# Designing a minibinder against bacterioferritin

The target is bacterioferritin from Pseudomonadota.

Target sequence: MKGPAVSLKHLQRAITMELTTVNTYELQAAKLRDWGVDQLADRMSEEVEEERGHFHRFLDRLLFLEGEANVHDLDPIKQDDTIRAMFDTQLKMENEARDYYDKAAREARDAGDLGTFDLFRSILKDEEEHIDFVETQFDLMELMGDQLYVSRQVSSTAEQEEED

Starting binder sequence: GSANLTPAQRKGLRLERKKLKRDYQAALYEAVRQFWKAMRAAAGDSEEVREAIRQHARRVVAGINEDFDRKMEAIDARS

Predicted structure:
Amino acid sequence: MKGPAVSLKHLQRAITMELTTVNTYELQAAKLRDWGVDQLADRMSEEVEEERGHFHRFLDRLLFLEGEANVHDLDPIKQDDTIRAMFDTQLKMENEARDYYDKAAREARDAGDLGTFDLFRSILKDEEEHIDFVETQFDLMELMGDQLYVSRQVSSTAEQEEED
Amino acid sequence: GSANLTPAQRKGLRLERKKLKRDYQAALYEAVRQFWKAMRAAAGDSEEVREAIRQHARRVVAGINEDFDRKMEAIDARS
Repeated sequence: MKGPAVSLKHLQRAITMELTTVNTYELQAAKLRDWGVDQLADRMSEEVEEERGHFHRFLDRLLFLEGEANVHDLDPIKQDDTIRAMFDTQLKMENEARDYYDKAAREARDAGDLGTFDLFRSILKDEEEHIDFVETQFDLMELMGDQLYVSRQVSSTAEQEEED
Repeated sequence: GSANLTPAQRKGLRLERKKLKRDYQAALYEAVRQFWKAMRAAAGDSEEVREAIRQHARRVVAGINEDFDRKMEAIDARS
């Protein structure tokens, strides 16, 4: 089945955005782990898998519509050296994705491609959930202070022994 | 502490830690939701009123953290 040109264009842009996000969050998770901030690192590893799932769904849809995929072009990736900077980057990327996927959904619908509309709308909801997560982390940092917030993200020795 | 825990007792303590962490996270998120609800209701109020809301929320979160620390220390003492 050949899809509308507008759907193929948006699906390809979404693939690039999701792969960029996967790589950005993978780097953040690895840095958090290196710093010993293991609980937040685990949470970010879960986000990496969710974003990888989004990539797969967009890729499957593009191929179903007989589009060709580019999976090697990425947007520039920012490396962050603090947890606050990481959350700022996440919030920017997630808001950009939410806004883009809203536009992409509407244009796919207007082209008569309800399957692609439903896909963008579904993934848009996941982006909103991540935005809520990040905003809640900023709220906690304000209410309890950055130092205590970060200390809660470090695994205790007892927790590490249990996970083994 | 109890150096001679059985496998079942050690599993029980692991489950207690997991539940404590879930309950703690849920309490923190509820405190954040109540904080923003109060801030929205006070959008037209003075900065003094809004700062009082922040101070109250900080006390609520401090209490949640103190309760978590106390309960986790009790579990650690039995491990």

All structures and binding effects described here are computed, and only experiments could confirm them.

## Trial 1: F35->A

The starting design is the first reference, the running best against which a trial is compared. Its F35, in helix 1, packs against the target's L143. The mutation F35->A cuts this aromatic side chain back to a methyl group.

The change is predicted to destabilize the complex severely, and the reference stays. A35 still reaches L143, but the binder shifts on the target. Its L28, V32 and V61 lose their packing against the target's L140, T136 and L143, respectively. New contacts form, from the binder's K21 to E46 and from its W36 to E142 and L143, but evidently do not compensate. The bulky ring probably helps seat the surrounding hydrophobic patch.

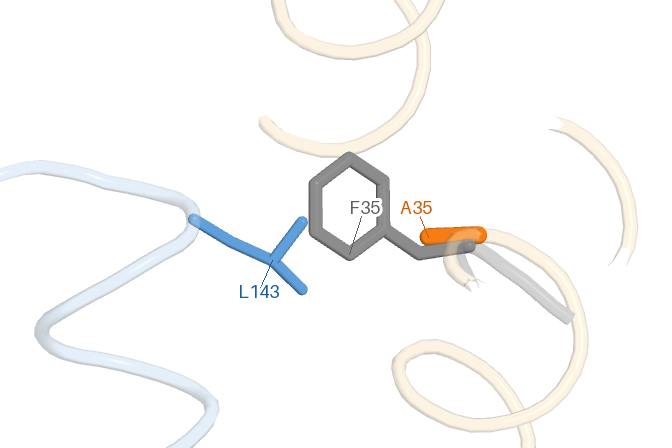
F35->A beside the target's L143, with the old binder laid onto the new pose, the old side chain in gray, the new one in orange and the target in blue. Only one of the repeated predictions is pictured each time, with dashes for its possible hydrogen bonds; a bond that most other predictions lack is treated as absent in the text.

## Trial 2: L15->E + I53->V

The binder's L15 lies in helix 1 and its I53 in helix 2, and neither makes a lasting contact with the target. L15->E replaces a hydrophobic side chain with an acid, while I53->V removes one carbon.

Predicted affinity increases, and the double mutant becomes the reference. Neither new residue holds a contact with the target, so the contacts do not explain the gain. An effect on the binder's own structure is possible, but neither mutation can be credited separately.

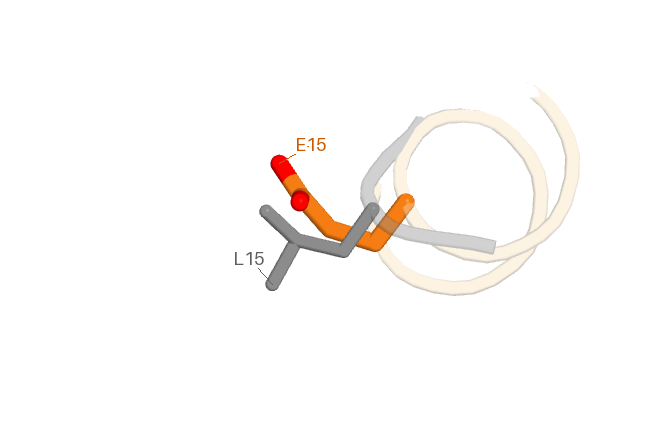
L15->E, with no target residue near enough to be drawn.

## Trial 3: N65->E

In helix 2, the binder's N65 packs against the target's L148 and hydrogen-bonds to its R152. N65->E lengthens the side chain and gives it a negative charge.

Computed binding goes down sharply, so the mutation is dropped. E65 keeps the L148 contact and forms a salt bridge with R152, which looks attractive on paper. However, a charged group is costly to strip of water beside a leucine, and the binder's D69 already offers R152 an acidic partner. A compact, neutral amide may simply fit this spot better.

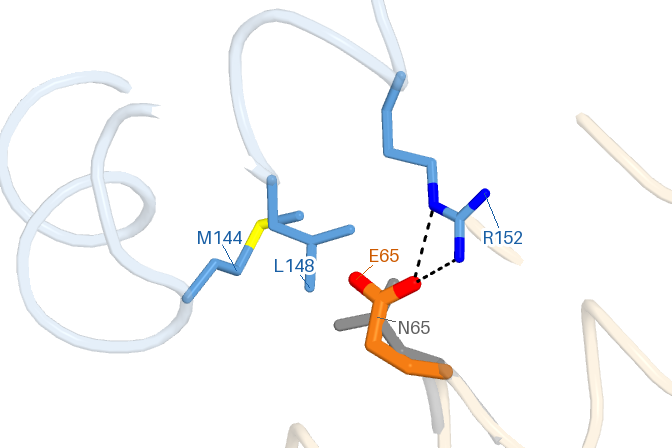
N65->E among the target's M144, L148 and R152.

## Trial 4: L28->R + F35->L

Two hydrophobic residues in the binder's helix 1 change together. L28 rests on the target's L140, and F35 on its L143. L28->R introduces a long, charged side chain, and F35->L a smaller nonpolar one.

The result is a large predicted loss, and neither mutation is kept. Both new residues touch the same leucines as before, but the binder's Y24 loses its hydrogen bond and packing with the target's R152. The binder's N65 also trades its packing on L148 for packing on R152. A positive charge in this hydrophobic patch may disturb the nearby arginine, and the smaller residue at 35 may cover L143 less well. The trial cannot separate these effects.

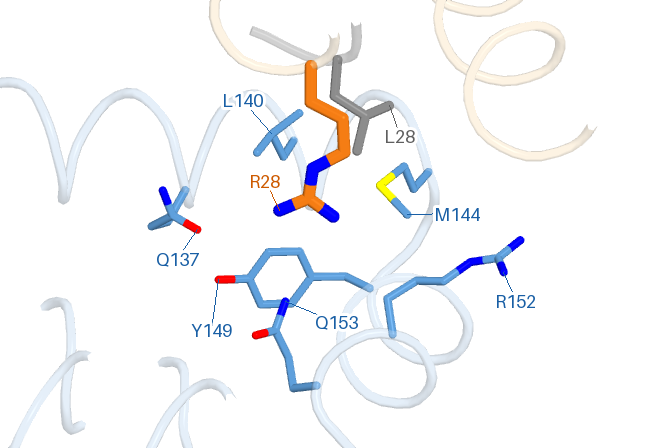
L28->R with the target's L140 and nearby residues, including M144 and R152.

## Trial 5: M72->Q

The binder's M72, in helix 2, has no persistent contact with the target. M72->Q substitutes a polar side chain of similar length.

Predicted affinity is essentially unchanged, and the reference keeps methionine. Q72 does not engage the target either, which suggests that this position contributes little to the interface.

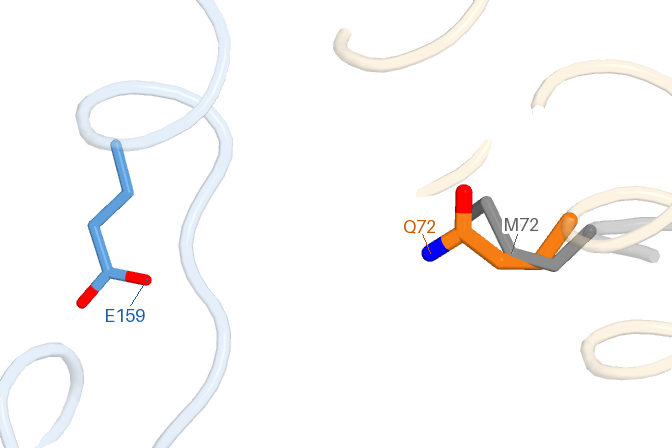
M72->Q near the target's E159.

## Trial 6: Y24->Q

Y24, in the binder's helix 1, both packs against the target's R152 and hydrogen-bonds to it. Y24->Q retains hydrogen-bonding groups but removes the ring.

Predicted affinity decreases steeply, and tyrosine stays. Q24 only grazes R152, and the binder's N65 loses its own hydrogen bond to that arginine. The broad tyrosine ring probably holds the flexible arginine where other binder residues can reach it, a job that glutamine appears to do poorly.

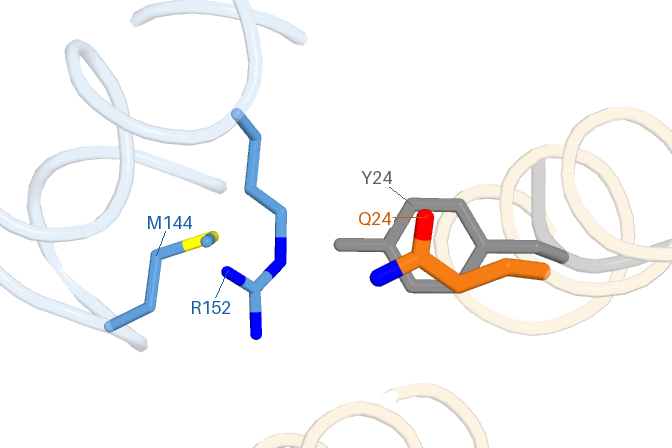
Y24->Q beside the target's R152 and M144.

## Trial 7: R17->Y + N65->S

The binder's R17, in helix 1, forms a salt bridge with the target's E162 in the starting design but has no stable contact in the current reference. Its N65 touches the target's L148 and R152. R17->Y adds a ring, and N65->S shortens a polar side chain.

Together they are predicted to destabilize the complex and are not carried forward. Y17 packs against the target's A158, and the binder's K18 gains a salt bridge with E162. S65, however, makes only faint contact with the target's M144, L148 and R152. Serine may be too short to do the work of asparagine, although the paired mutation leaves the cause uncertain.

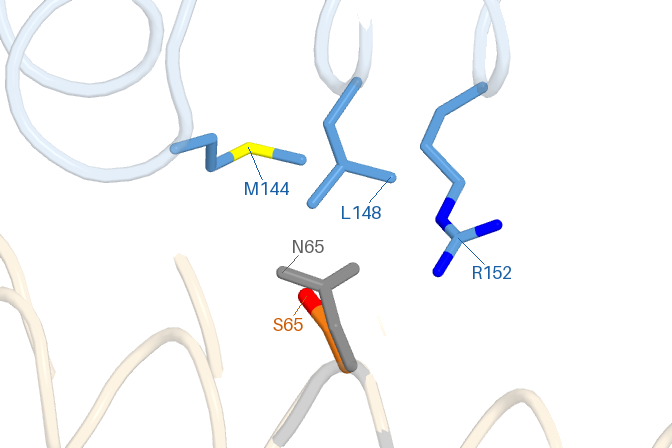
N65->S with the target's M144, L148 and R152.

## Trial 8: R14->Y + Y24->D

In helix 1 of the reference, R14 lies against the target's E162, while Y24 packs on and hydrogen-bonds to its R152. R14->Y exchanges a charge for a ring, and Y24->D exchanges a ring for a charge.

Computed binding goes down, leaving the reference in place. Y14 packs against the target's E162 and E163. D24 forms a salt bridge with R152, but the binder's D69 loses its own, and N65 now packs against the arginine. One ion pair thus replaces another while the ring at 24 disappears. That may account for the loss, though this trial alone cannot assign it to either mutation.

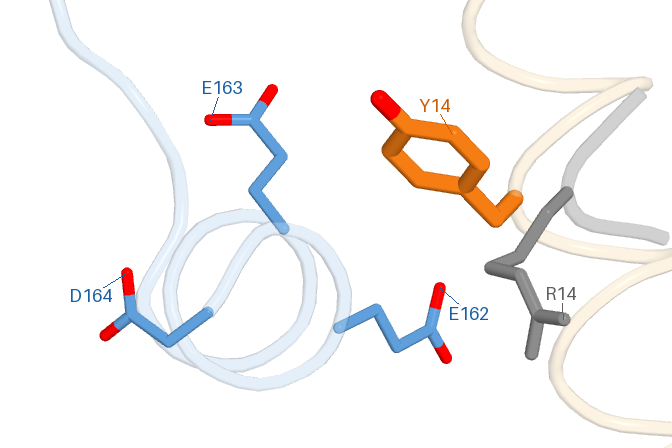
R14->Y near the target's E162, E163 and D164.

## Trial 9: R14->I

Here the binder's R14, which packs against the target's E162, changes alone. R14->I puts a branched, nonpolar residue in its place.

Computed binding holds about level, and arginine is retained. I14 still touches E162, so this contact seems not to need a positive charge.

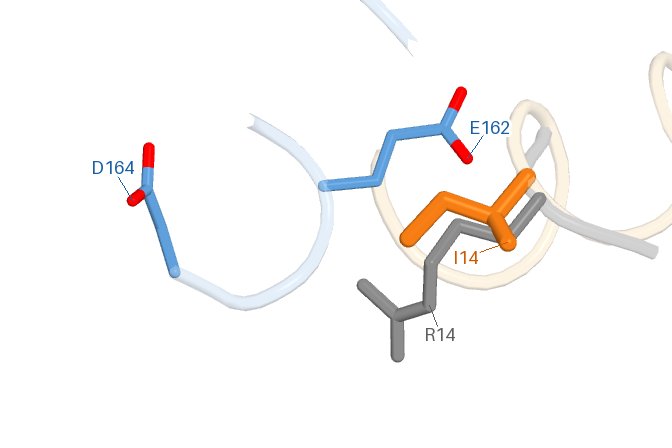
R14->I beside the target's E162 and D164.

## Trial 10: W36->R

W36, in the binder's helix 1, packs against the target's D139 and hydrogen-bonds to it. W36->R replaces the large indole with a flexible, positively charged side chain.

The mutation is predicted to stabilize the complex and joins L15->E and I53->V in the new reference. R36 forms salt bridges with the target's D132 and D139, packs against E135, and hydrogen-bonds to T136 and the backbone of E135. This stretch of target helix is rich in acids. Arginine probably suits it because its guanidinium group both complements the charge and donates hydrogen bonds in several directions.

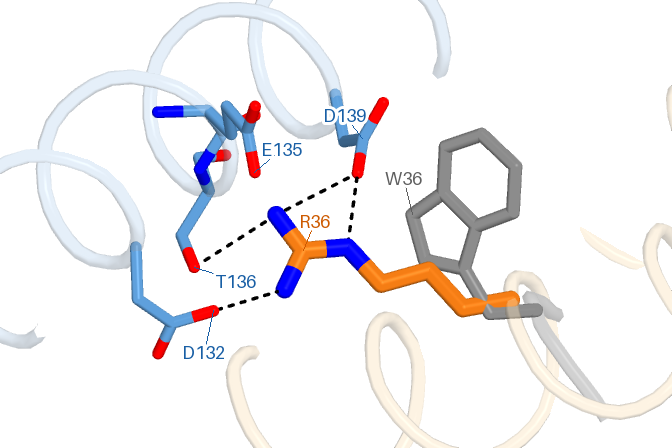
W36->R with the target's D132, E135, T136 and D139.

## Trial 11: Y24->D

Y24->D now appears on its own, in the reference carrying R36. The binder's tyrosine again starts out packed against the target's R152 and hydrogen-bonded to it.

Predicted affinity decreases, so Y24 remains. D24 makes a salt bridge with R152, and this time the binder's D69 keeps its own. Aspartate is therefore unfavorable even without that disruption. Both glutamine and aspartate give up the ring's packing, which points to the ring as the valuable feature. The salt bridge may explain why aspartate costs less.

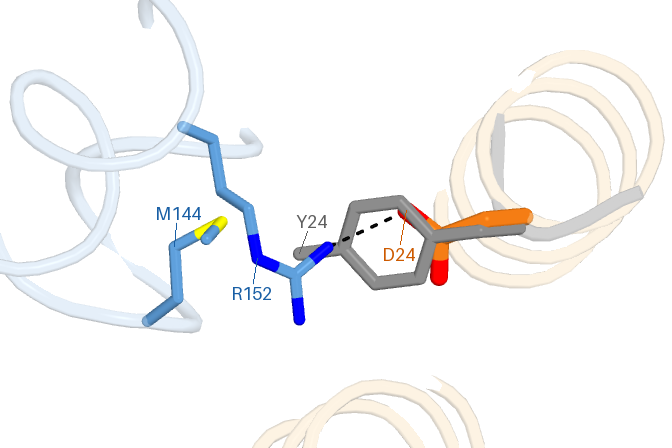
Y24->D next to the target's R152 and M144.

## Trial 12: L28->F

The binder's L28 packs against the target's L140. L28->F keeps the position hydrophobic but makes it larger and aromatic.

This gives a predicted loss, and leucine is kept. F28 reaches the target's M144 as well as L140, but the binder's Y24 loses its hydrogen bond to R152. The same bond disappears in the trial containing L28->R. Since positions 24 and 28 are one helical turn apart, a larger residue at 28 may crowd the tyrosine and its partner.

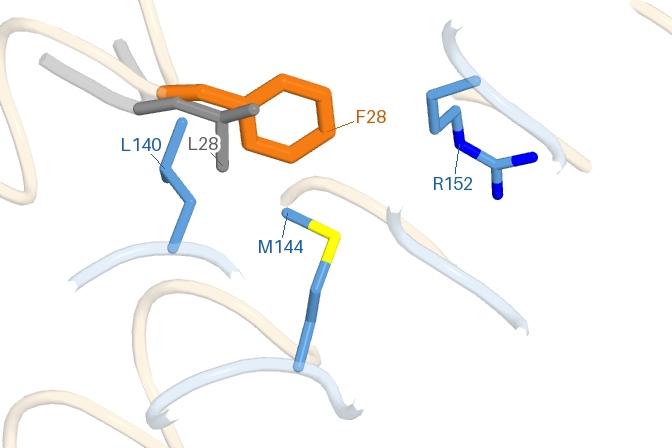
L28->F among the target's L140, M144 and R152.

## Trial 13: F68->Y

F68, in the binder's helix 2, also packs against the target's R152. F68->Y adds a hydroxyl to the ring.

There is no appreciable change in predicted affinity, and the reference stands. Y68 packs against R152 without gaining a hydrogen bond to the target. The ring shared by both residues seems to supply the contact.

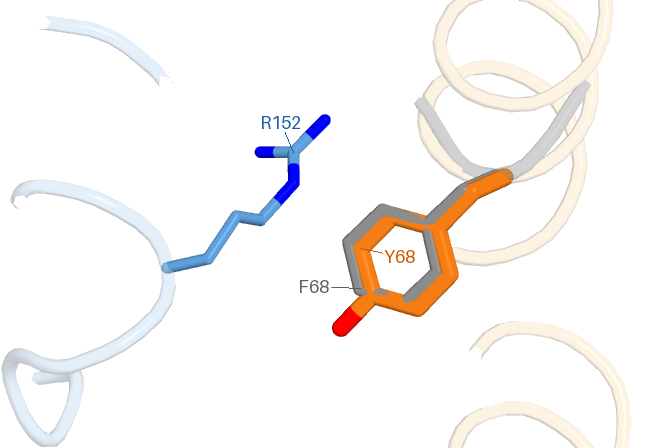
F68->Y beside the target's R152.

## Trial 14: R14->K

In the current reference, the binder's R14 forms a salt bridge with the target's E162 as well as packing against it. R14->K keeps the positive charge on a different end group.

Computed binding stays about the same, and the mutation is not adopted. K14 retains the packing but not the salt bridge. Together with the isoleucine result, this suggests a tolerant position where the ion pair adds little.

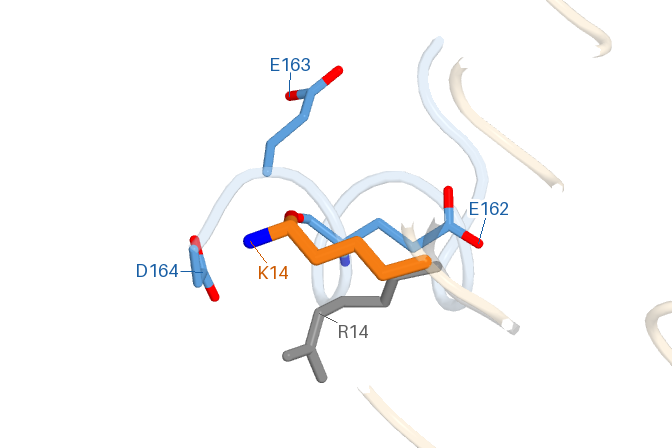
R14->K near the target's E162, E163 and D164.

## Trial 15: G1->S

G1 sits in the loop at the binder's N-terminus and makes no regular contact with the target. G1->S adds a small polar side chain.

The predicted effect is neutral, so glycine stays. S1 likewise remains out of contact, as might be expected at a free chain end.

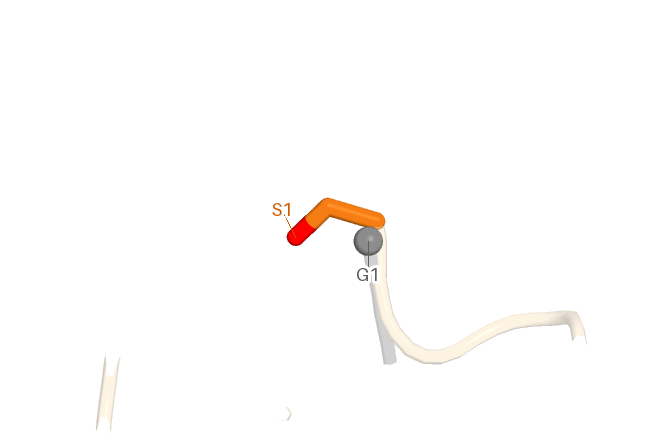
G1->S, with no target residue within drawing range.

## Trial 16: L28->P

The binder's L28 contacts the target's L140 from within helix 1. L28->P introduces a side chain that loops back onto the backbone.

Computed binding goes down by a wide margin, and the mutation is discarded. P28 scarcely reaches L140, and the binder's V32 loses its packing against the target's T136. Proline is shorter than leucine and cannot donate a backbone hydrogen bond, so it probably both leaves a gap and distorts the helix.

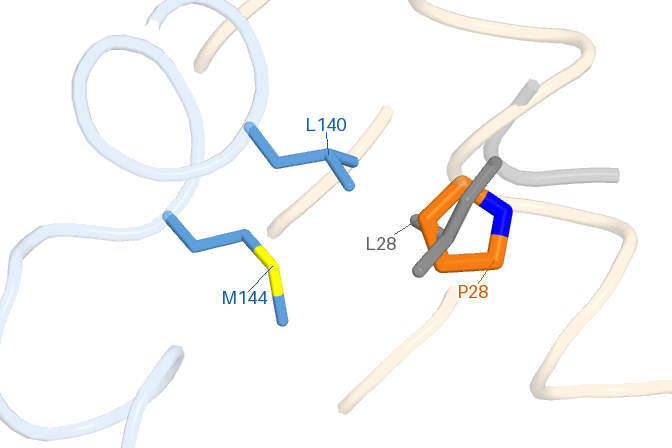
L28->P near the target's L140 and M144.

## The final design

The best design is the reference from trial 10, carrying L15->E + I53->V + W36->R. It shows a large predicted gain over the start, and its interface is modelled with confidence.

Final binder sequence: GSANLTPAQRKGLREERKKLKRDYQAALYEAVRQFRKAMRAAAGDSEEVREAVRQHARRVVAGINEDFDRKMEAIDARS

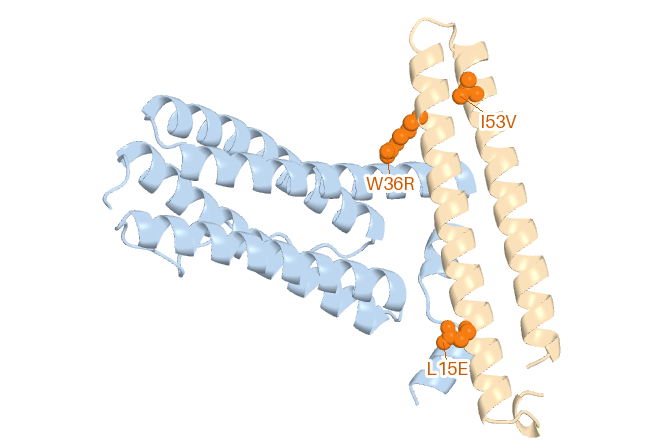
The whole final complex, with the target in pale blue, the binder in pale orange and the side chains that differ from the start as orange spheres.

## What this target wants from a binder

The predictions favor a close-fitting hydrophobic center over the target's L140, L143 and M144. On the binder, that means leucine at 28 and a bulky residue such as phenylalanine at 35. Its Y29, V32, A57, R58 and V61 complete the patch, though no trial varies them.

Around the target's R152, the predictions favor tyrosine at binder position 24, asparagine at 65 and either phenylalanine or tyrosine at 68, with D69 supplying a salt bridge. The target's acidic D132 and D139 are best served by arginine at binder position 36. The binder's K21 and R58 also pair with the target's E159 and E142, while binder positions 1, 14 and 72 tolerate the substitutions tried.

The changes to avoid are alanine at 35, proline or a larger residue at 28, loss of the ring at 24, and acids at 24 or 65. In these models, a new salt bridge is no guarantee of a gain, especially when it replaces a well-fitted neutral contact.